# Mutating a nanobody against an immunoglobulin I-set domain

The target is an immunoglobulin I-set domain-containing protein from Parachela.

Target sequence, possibly one domain of the protein: MSGMRKSPQITQKMSLHEAGDGSNLSIELRCTSHSEPQIAWLVNSAQVQDGGKYKLVFRKEGGADTYYASLTATGTTKNTSAPTKYEVRLRNDAGESMAWIQSFLG

Starting nanobody, numbered sequentially along the chain: EVQLVESGGGVVQPGGSLRLSCAASGSDFSIYNMAWYRQAPGKQRELVALIYDDGIARSADSVKGRFTISRVNAKDTVYLQMNSLRPEDTALYYCYMQDWVTGGTEEYWGQGTLVTVSS

Here is the predicted structure of the unmutated complex.
């Protein structure tokens, strides 16, 4: 039980790691939230689901209302025309937090 | 308070080279992804190159093979090496950093450094 209600608070910033050969990438972050947040991942503004190209992990970690989130994309190729935007949205009853990062891999 | 200061722009002939620098202050540079954008007259700002916190660098197809982004974390500096410059590379070049604070994502932009490629 936290002493103050806030939207989810990102405590470990969103980071992106590309495999050396460009065939996959992973994105991860951590947040705190007084209650389990709703999470959505968007790729170029379209929500994606766990399975197939995307593996999504969202779980509570030990301690202080902390949550881990990740997206892994497989079978990626370089987008020679425009970067791909990867976005996460985290929402609880106090509000929403949103973060995004770009990669040439899609 | 994050500040990004670009330098190294100038006037150069086609086929020439320039190296842009961006010095960052006010944050732990080593844990953020950095990028260069450019805006040519009459065009929208476009992403030119990006470099992740692990040092992996990528560039847009329009500059592939000619421009290379790099970083030196000990100096809090990102660079753009620009080779084989063409008149269409004429633009204001901006350093970019994406920083996260409690509650979301913040973006930081430098003021830009002008590159003019003309004969």
């Amino acid at each position: 039980m936290s002493g103050m209600r806030k939207s989810p608070q990102i405590t470990q910033k969103m980071s992106l790691h590309e495999a050396g050969d460009g065939s996959n990438l992973s994105i991860e972050l951590r947040c705190t939230s007084h209650s389990e947040p709703q999470i959505a991942w968007l790729v170029n503004s379209a929500q994606v689901q766990d399975g197939g190209k995307y593996k999504l992990v969202f779980r509570k970690e030990g301690g202080a209302d902390t949550y881990y989130a990740s997206l892994t994309a497989t079978g990626t190729t370089k987008n020679t025309s425009a970067p791909t935007k990867y976005e996460v949205r985290l929402r609880n009853d106090a509000g929403e937090s949103m973060a995004w990062i770009q990669s040439f891999l899609g | 308070e994050v500040q990004l200061v670009e330098s190294g722009g100038g006037v150069v002939q086609p086929g020439g080279s320039l190296r842009l620098s961006c010095a960052a202050s006010g944050s732990d540079f080593s844990i953020y992804n950095m990028a260069w954008y450019r805006q040519a007259p009459g065009k929208q700002r476009e992403l030119v190159a990006l470099i992740y916190d692990d040092g992996i660098a990528r560039s847009a197809d329009s500059v592939k093979g000619r421009f290379t982004i790099s970083r030196v974390n000990a100096k809090d500096t990102v660079y753009l090496q620009m080779n084989s410059l063409r008149p269409e590379d004429t633009a204001l070049y901006y350093c970019y950093m994406q920083d996260w604070v409690t509650g979301g994502t913040e973006e930081y932009w430098g003021q830009g450094t002008l590159v003019t490629v003309s004969s």

All structures and binding changes here are a computational model's predictions, not measurements.

## CDR3 and CDR2 along the target's strands

What does E107Q do in the binder's CDR3?

Computed binding goes down, and the starting design remains the current lead. Both glutamate and glutamine pack against target W100, so the contacts do not explain the drop. The two are similar in size, which suggests that the negative charge matters.

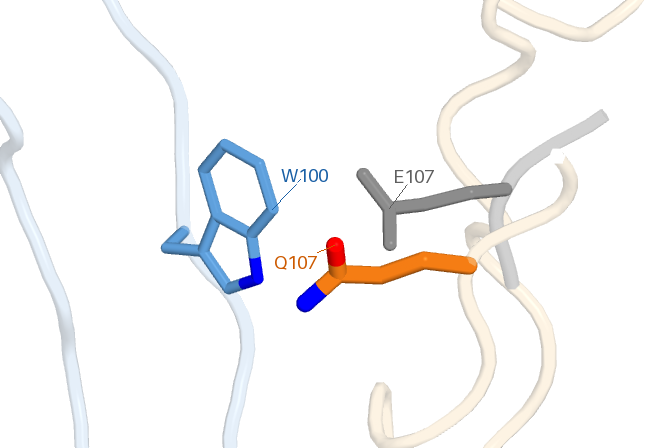
E107Q beside target W100, with the old side chain gray, the new one orange and the target's residues blue. Throughout, dashed lines are the polar contacts of just the one model drawn; the discussion ignores those that don't recur across predictions.

How does Y52N, in CDR2, fare?

This mutant underperforms in silico and is set aside. The tyrosine lies against target L16 and E18 and hydrogen-bonds to E18. With asparagine, the model cannot place the binder reliably, so the new contacts are unknown. A short amide probably cannot replace the ring's reach and surface.

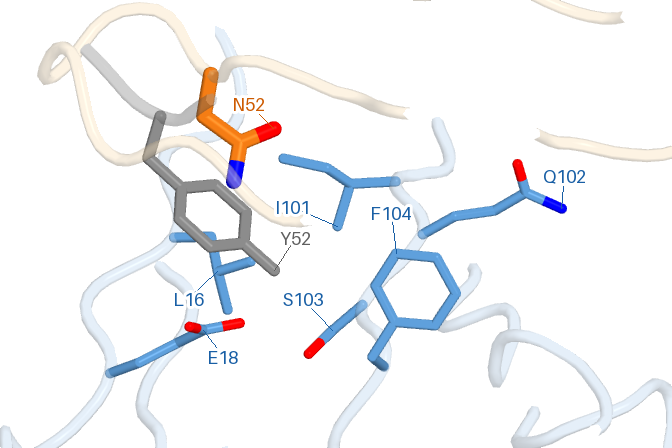
Y52N with target L16, E18 and I101 through F104.

What happens with Y96I in CDR3?

Predicted binding is essentially unchanged, and the current lead stays. The tyrosine only grazes target W100, and isoleucine makes no consistent contact. Binder Q98 trades its hydrogen bond to the target W100 backbone for one to target Q102, while binder Y52 loses its L16 packing and E18 hydrogen bond. These shifts appear to have little net effect.

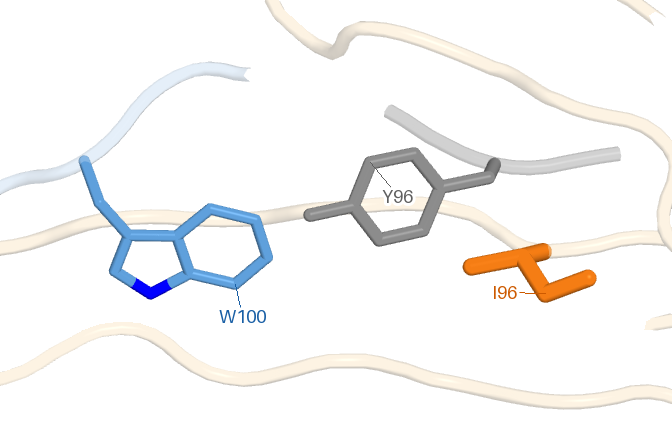
Y96I near target W100.

## The middle of CDR3 and the CDR2 patch

What is the effect of T102P in CDR3?

Computed binding goes up sharply, and this mutant becomes the current lead. Proline keeps threonine's packing against target Q9, and a backbone-to-backbone hydrogen bond forms with target I10. Because proline restricts the backbone, it may hold the loop in a shape that suits the target's strand.

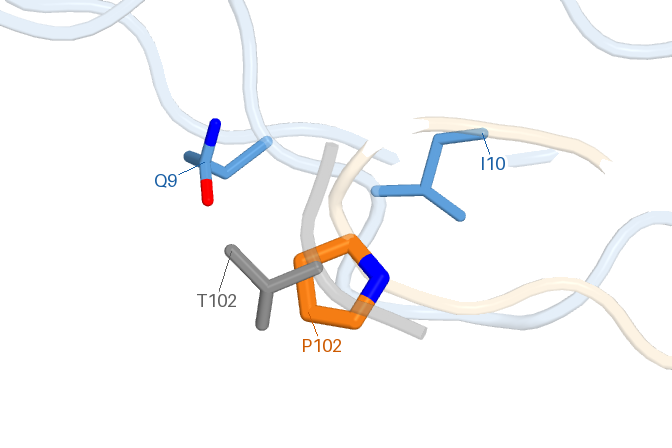
T102P beside target Q9 and I10.

How does T105A, further along CDR3, compare?

The mutation is predicted to be deleterious and is not kept. Alanine retains the backbone pairing with target M98 and packs on target A99 and W100, but loses threonine's hydrogen bond to the target W100 backbone. Binder G103 gains a backbone bond to target S97, while binder Y52 stops packing on target E18. The missing hydroxyl is a likely cause of the drop.

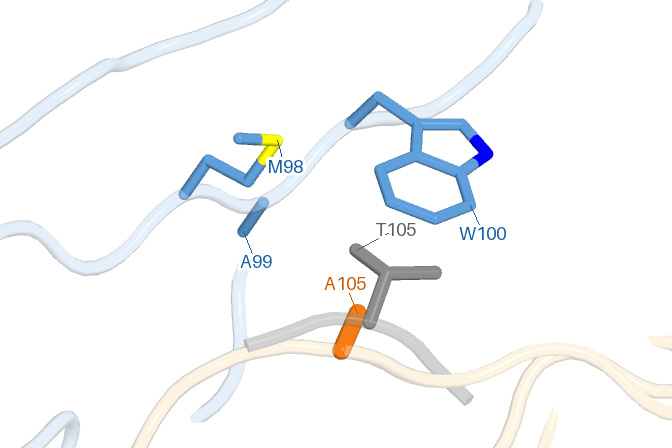
T105A with target M98, A99 and W100.

What does Y52H do to the CDR2 patch?

Predicted binding is reduced, so tyrosine stays. Histidine still touches target L16 and hydrogen-bonds to E18, but it gives up the E18 packing and the hydrogen bond to target S103 that tyrosine makes in the current lead. Binder I56 now packs on E18. The smaller ring seems unable to span the whole patch.

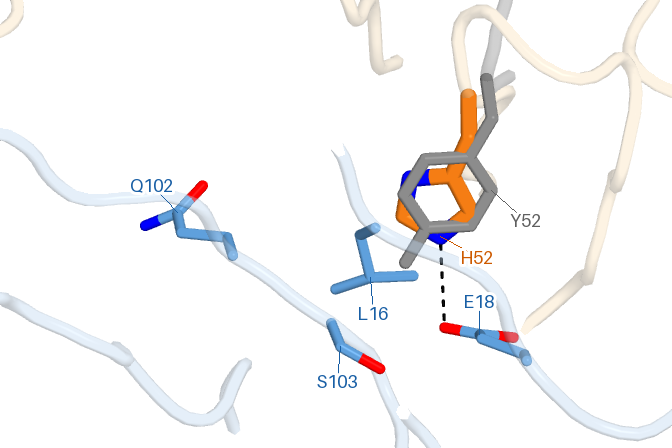
Y52H with target L16, E18, Q102 and S103.

What follows from P102D in CDR3?

Computed binding goes down, and proline is retained. Aspartate packs on target Q9 but, like the original threonine, lacks the backbone bond to target I10. This supports the idea that proline contributes through loop shape.

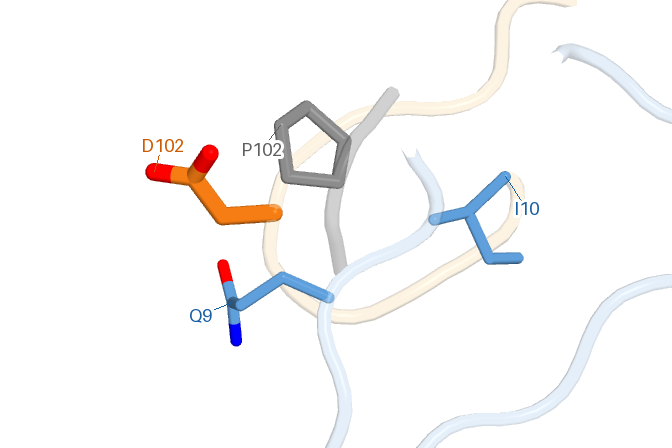
P102D beside target Q9 and I10.

## CDR2 and neighboring CDR1

How does I56F in CDR2 perform?

It outperforms the current lead in silico and takes its place. Isoleucine hardly reaches target E18, whereas phenylalanine packs against it, plausibly covering the nonpolar part of the glutamate side chain. Contacts also shift around target K13: binder D99 takes over the salt bridge from D53, binder I31 packs there, and binder W100 adds a backbone hydrogen bond.

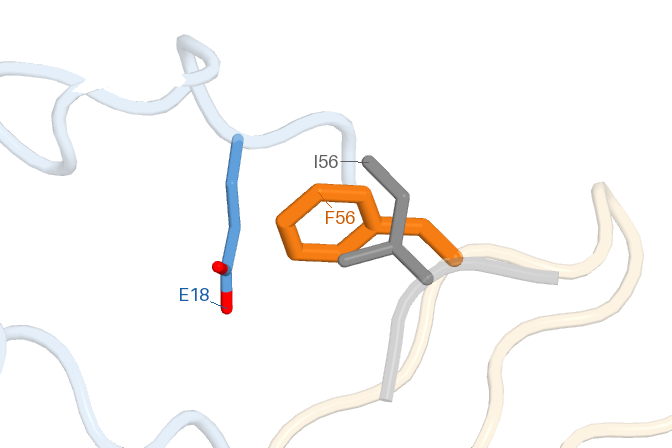
I56F beside target E18.

What does S59G change in CDR2?

The mutation is predicted to be neutral and is not adopted. Serine brushes target F104, while glycine makes a backbone hydrogen bond to target K78. Binder R58 also packs on K78, but binder W100 loses its bond to target K13, perhaps offsetting the gains.

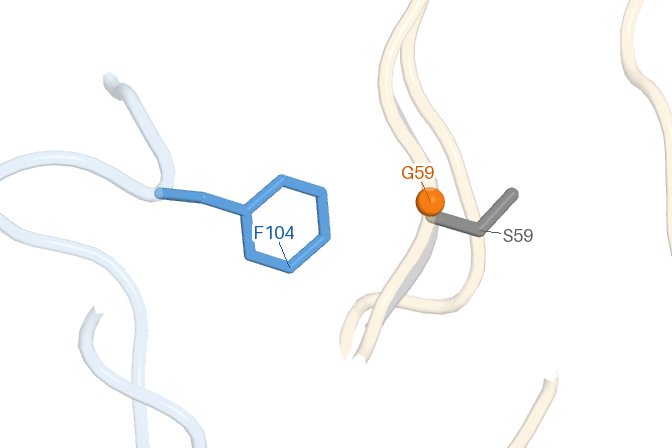
S59G near target F104.

And what about S59Y at the same position?

Computed binding again stays about level, so serine remains. Tyrosine makes the same backbone bond to target K78 as glycine, suggesting that side-chain size matters little here. Elsewhere, binder Y32 engages target K13, W100 and I101, while binder I31 and D99 let go of K13 and binder Q98 stops packing on target W100.

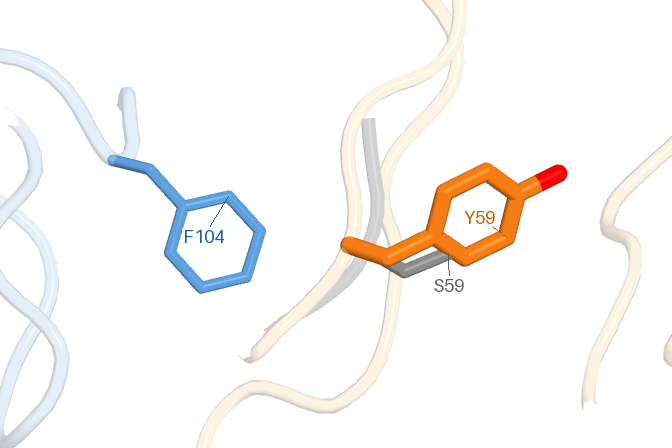
S59Y near target F104.

What comes of N33W in CDR1?

Predicted binding is reduced, and the mutant is dropped. Tryptophan packs on target I101 and Q102, where asparagine only skims I101. However, binder I31 and W100 lose contacts with target K13, although binder Y32 gains one, and binder R58 comes near the like-charged target K78. The bulky ring may push the binder into a less favorable position.

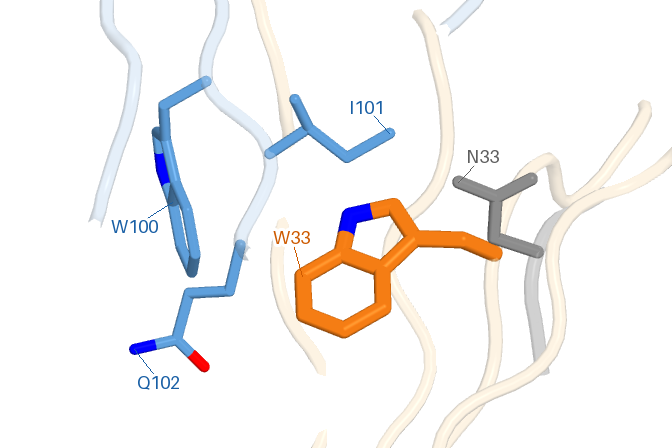
N33W with target W100, I101 and Q102.

## CDR3 and CDR1 around the target's N-terminal strand

How does T105A behave now that the binder carries F56?

Once more it underperforms in silico, and threonine stays. Alanine keeps the backbone pairing with target M98 and packs on A99, but loses both the packing and the hydrogen bond at target W100. Among other shifts, the salt bridge to target K13 passes from binder D99 to D53. Both alanine mutants lack the hydroxyl, strengthening the case that it matters.

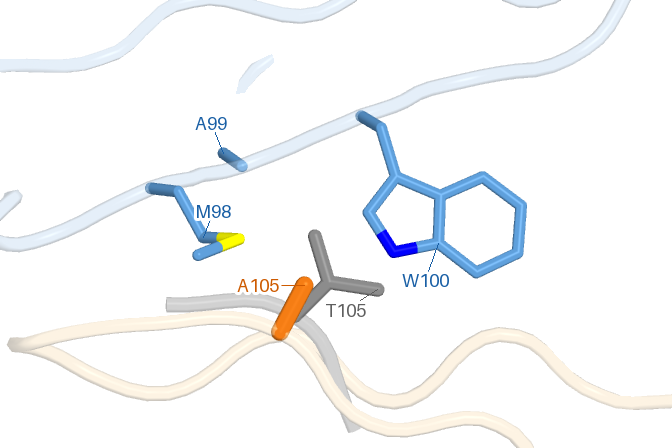
T105A with target M98, A99 and W100.

What does V101T do in CDR3?

Predicted binding is improved, making this mutant the current lead. Valine and threonine both make only glancing contact with target I10, so the effect is probably indirect. Binder Y32 now packs on target K13 and I101 and hydrogen-bonds to the target W100 backbone, while binder I31, Q98 and D99 lose contacts. S59Y produces the same rearrangement without a gain, so contacts alone do not explain this result.

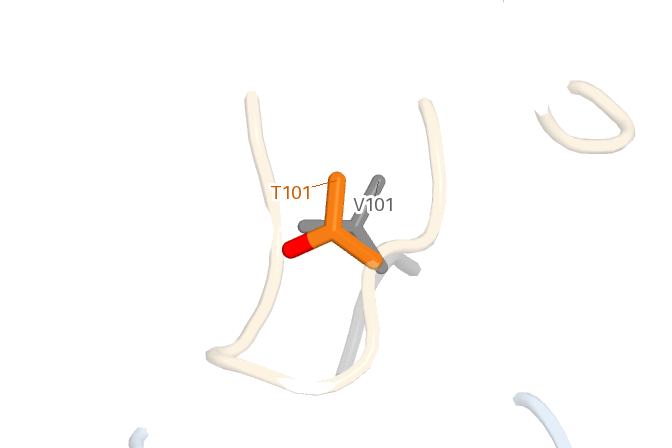
V101T, with no target residue close enough to be drawn.

How does S30A in CDR1 fare?

Predicted binding is about the same, and the mutation is left out. Serine sits at the fringe of target K13, and alanine has no lasting contact, so there seems to be little to lose.

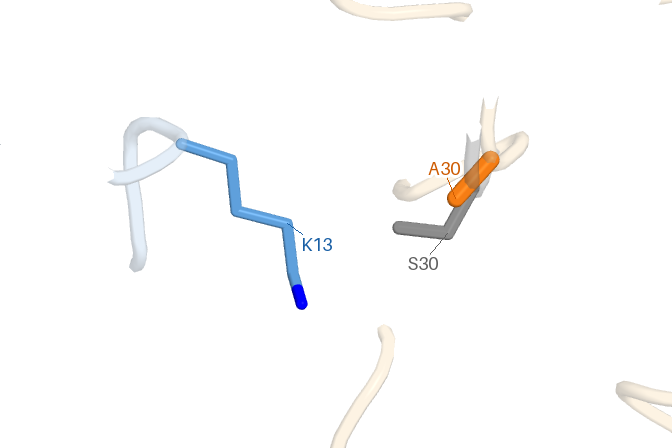
S30A near target K13.

What is the effect of G104R in CDR3?

Computed binding goes down steeply, so glycine is kept. Glycine lightly touches target I10 and M98, and arginine only grazes M98. Binder Y32 loses its contacts with target K13, W100 and I101, although binder Y96 and Q98 now pack on target W100 and binder Y52 bonds to the target Q102 backbone. The loop may need glycine's small size or backbone freedom to lie against the target.

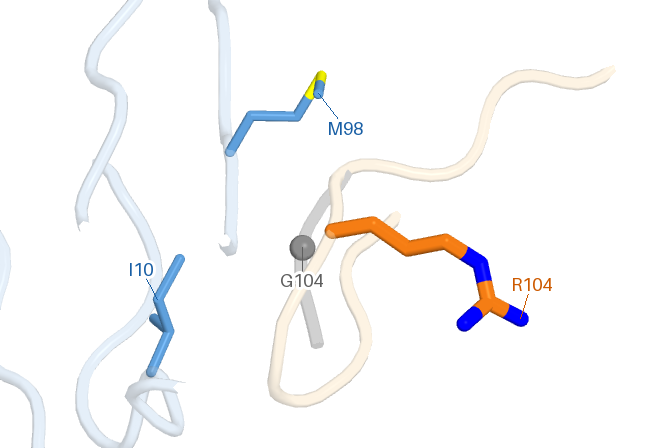
G104R with target I10 and M98.

## Positions facing target E18, K13 and W100

What happens with Y52L in CDR2?

The mutation is predicted to be strongly deleterious and is discarded. In the current lead, tyrosine packs on target L16, E18 and I101 and hydrogen-bonds to E18 and S103. Leucine manages only a faint touch on L16. Binder Y32, N33 and L50 also lose contacts, and binder K64 approaches the like-charged target K78. Hydrophobicity alone appears insufficient here.

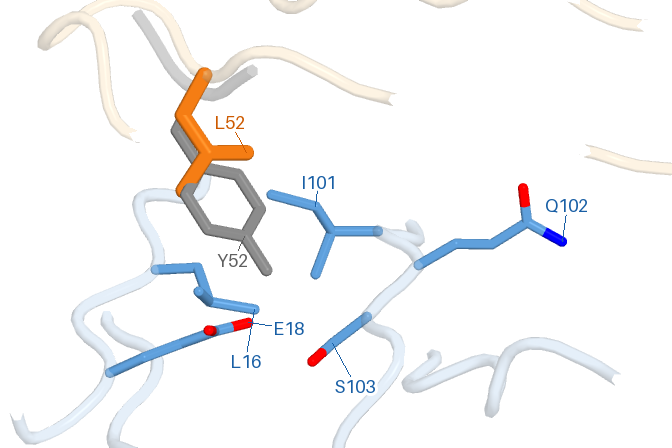
Y52L with target L16, E18, I101, Q102 and S103.

What does S30D bring to CDR1?

Computed binding hardly moves, and the current lead stands. Aspartate turns serine's marginal contact with target K13 into a salt bridge. At the edge of an interface, such a pair may gain little over contact with water.

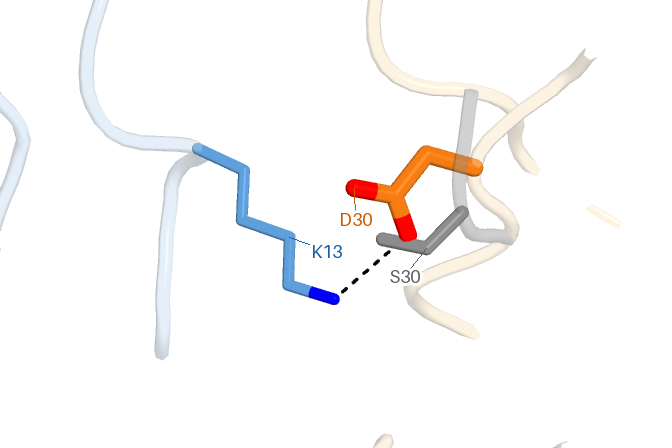
S30D beside target K13.

How does E107A in CDR3 compare?

It underperforms badly in silico and is not carried forward. Glutamate packs on target W100, but the alanine mutant yields no trustworthy binding arrangement to inspect. Together with E107Q, this suggests that both charge and length matter.

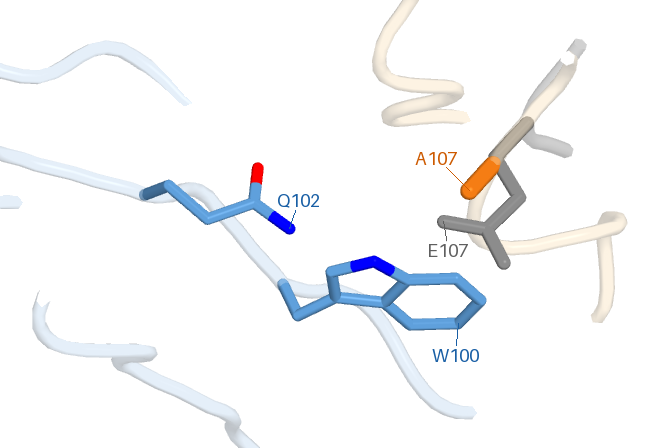
E107A laid onto the earlier design's pose, with target W100 and Q102.

What does Y52G do in CDR2?

Predicted binding is greatly reduced, so tyrosine remains. Glycine keeps none of the ring's contacts. As with leucine, binder Y32 loses its bond to the target W100 backbone, N33 leaves target I101, and L50 leaves target S103. The tyrosine seems to support its neighbors' contacts as well as its own.

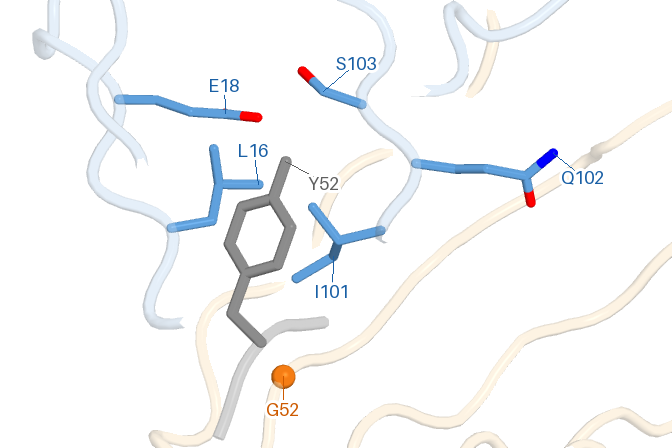
Y52G with target L16, E18, I101, Q102 and S103.

## The whole interface

The best design carries T102P, I56F and V101T. Its computed binding is far better than the starting nanobody's, and its interface is predicted with confidence.

Its sequence is: EVQLVESGGGVVQPGGSLRLSCAASGSDFSIYNMAWYRQAPGKQRELVALIYDDGFARSADSVKGRFTISRVNAKDTVYLQMNSLRPEDTALYYCYMQDWTPGGTEEYWGQGTLVTVSS

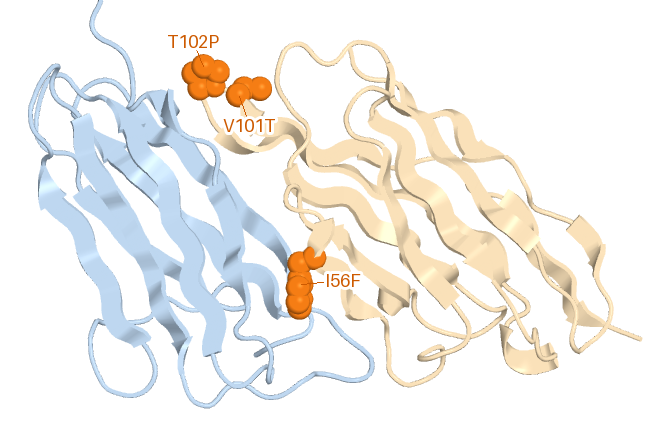
The final complex, with the target pale blue, the binder pale orange and the side chains that differ from the start as orange spheres.

What does this target want from a binder?

In CDR2, the predictions favor aromatic residues around target E18: tyrosine at 52, offering both a ring and a hydroxyl, and phenylalanine at 56. In the model, binder R58 forms a salt bridge with E18, binder D53 and D61 pair with target K13 and K78, and binder L47, L50 and A60 cover target F104. Binder Y32 and W100 also pack on K13. None of these supporting positions is tested by mutation.

In CDR3, the predictions favor a loop that pairs its backbone with target I10 and M98, with threonine at 101, proline at 102, glycine at 104, threonine at 105 and glutamate at 107 against target W100.

They disfavor replacing binder Y52, removing the hydroxyl at 105 or the acid at 107, putting aspartate at 102, and adding tryptophan at 33 or arginine at 104. Binder positions 30, 59 and 96 tolerate the mutations tried, but offer no predicted gain, even with a new salt bridge or hydrogen bond.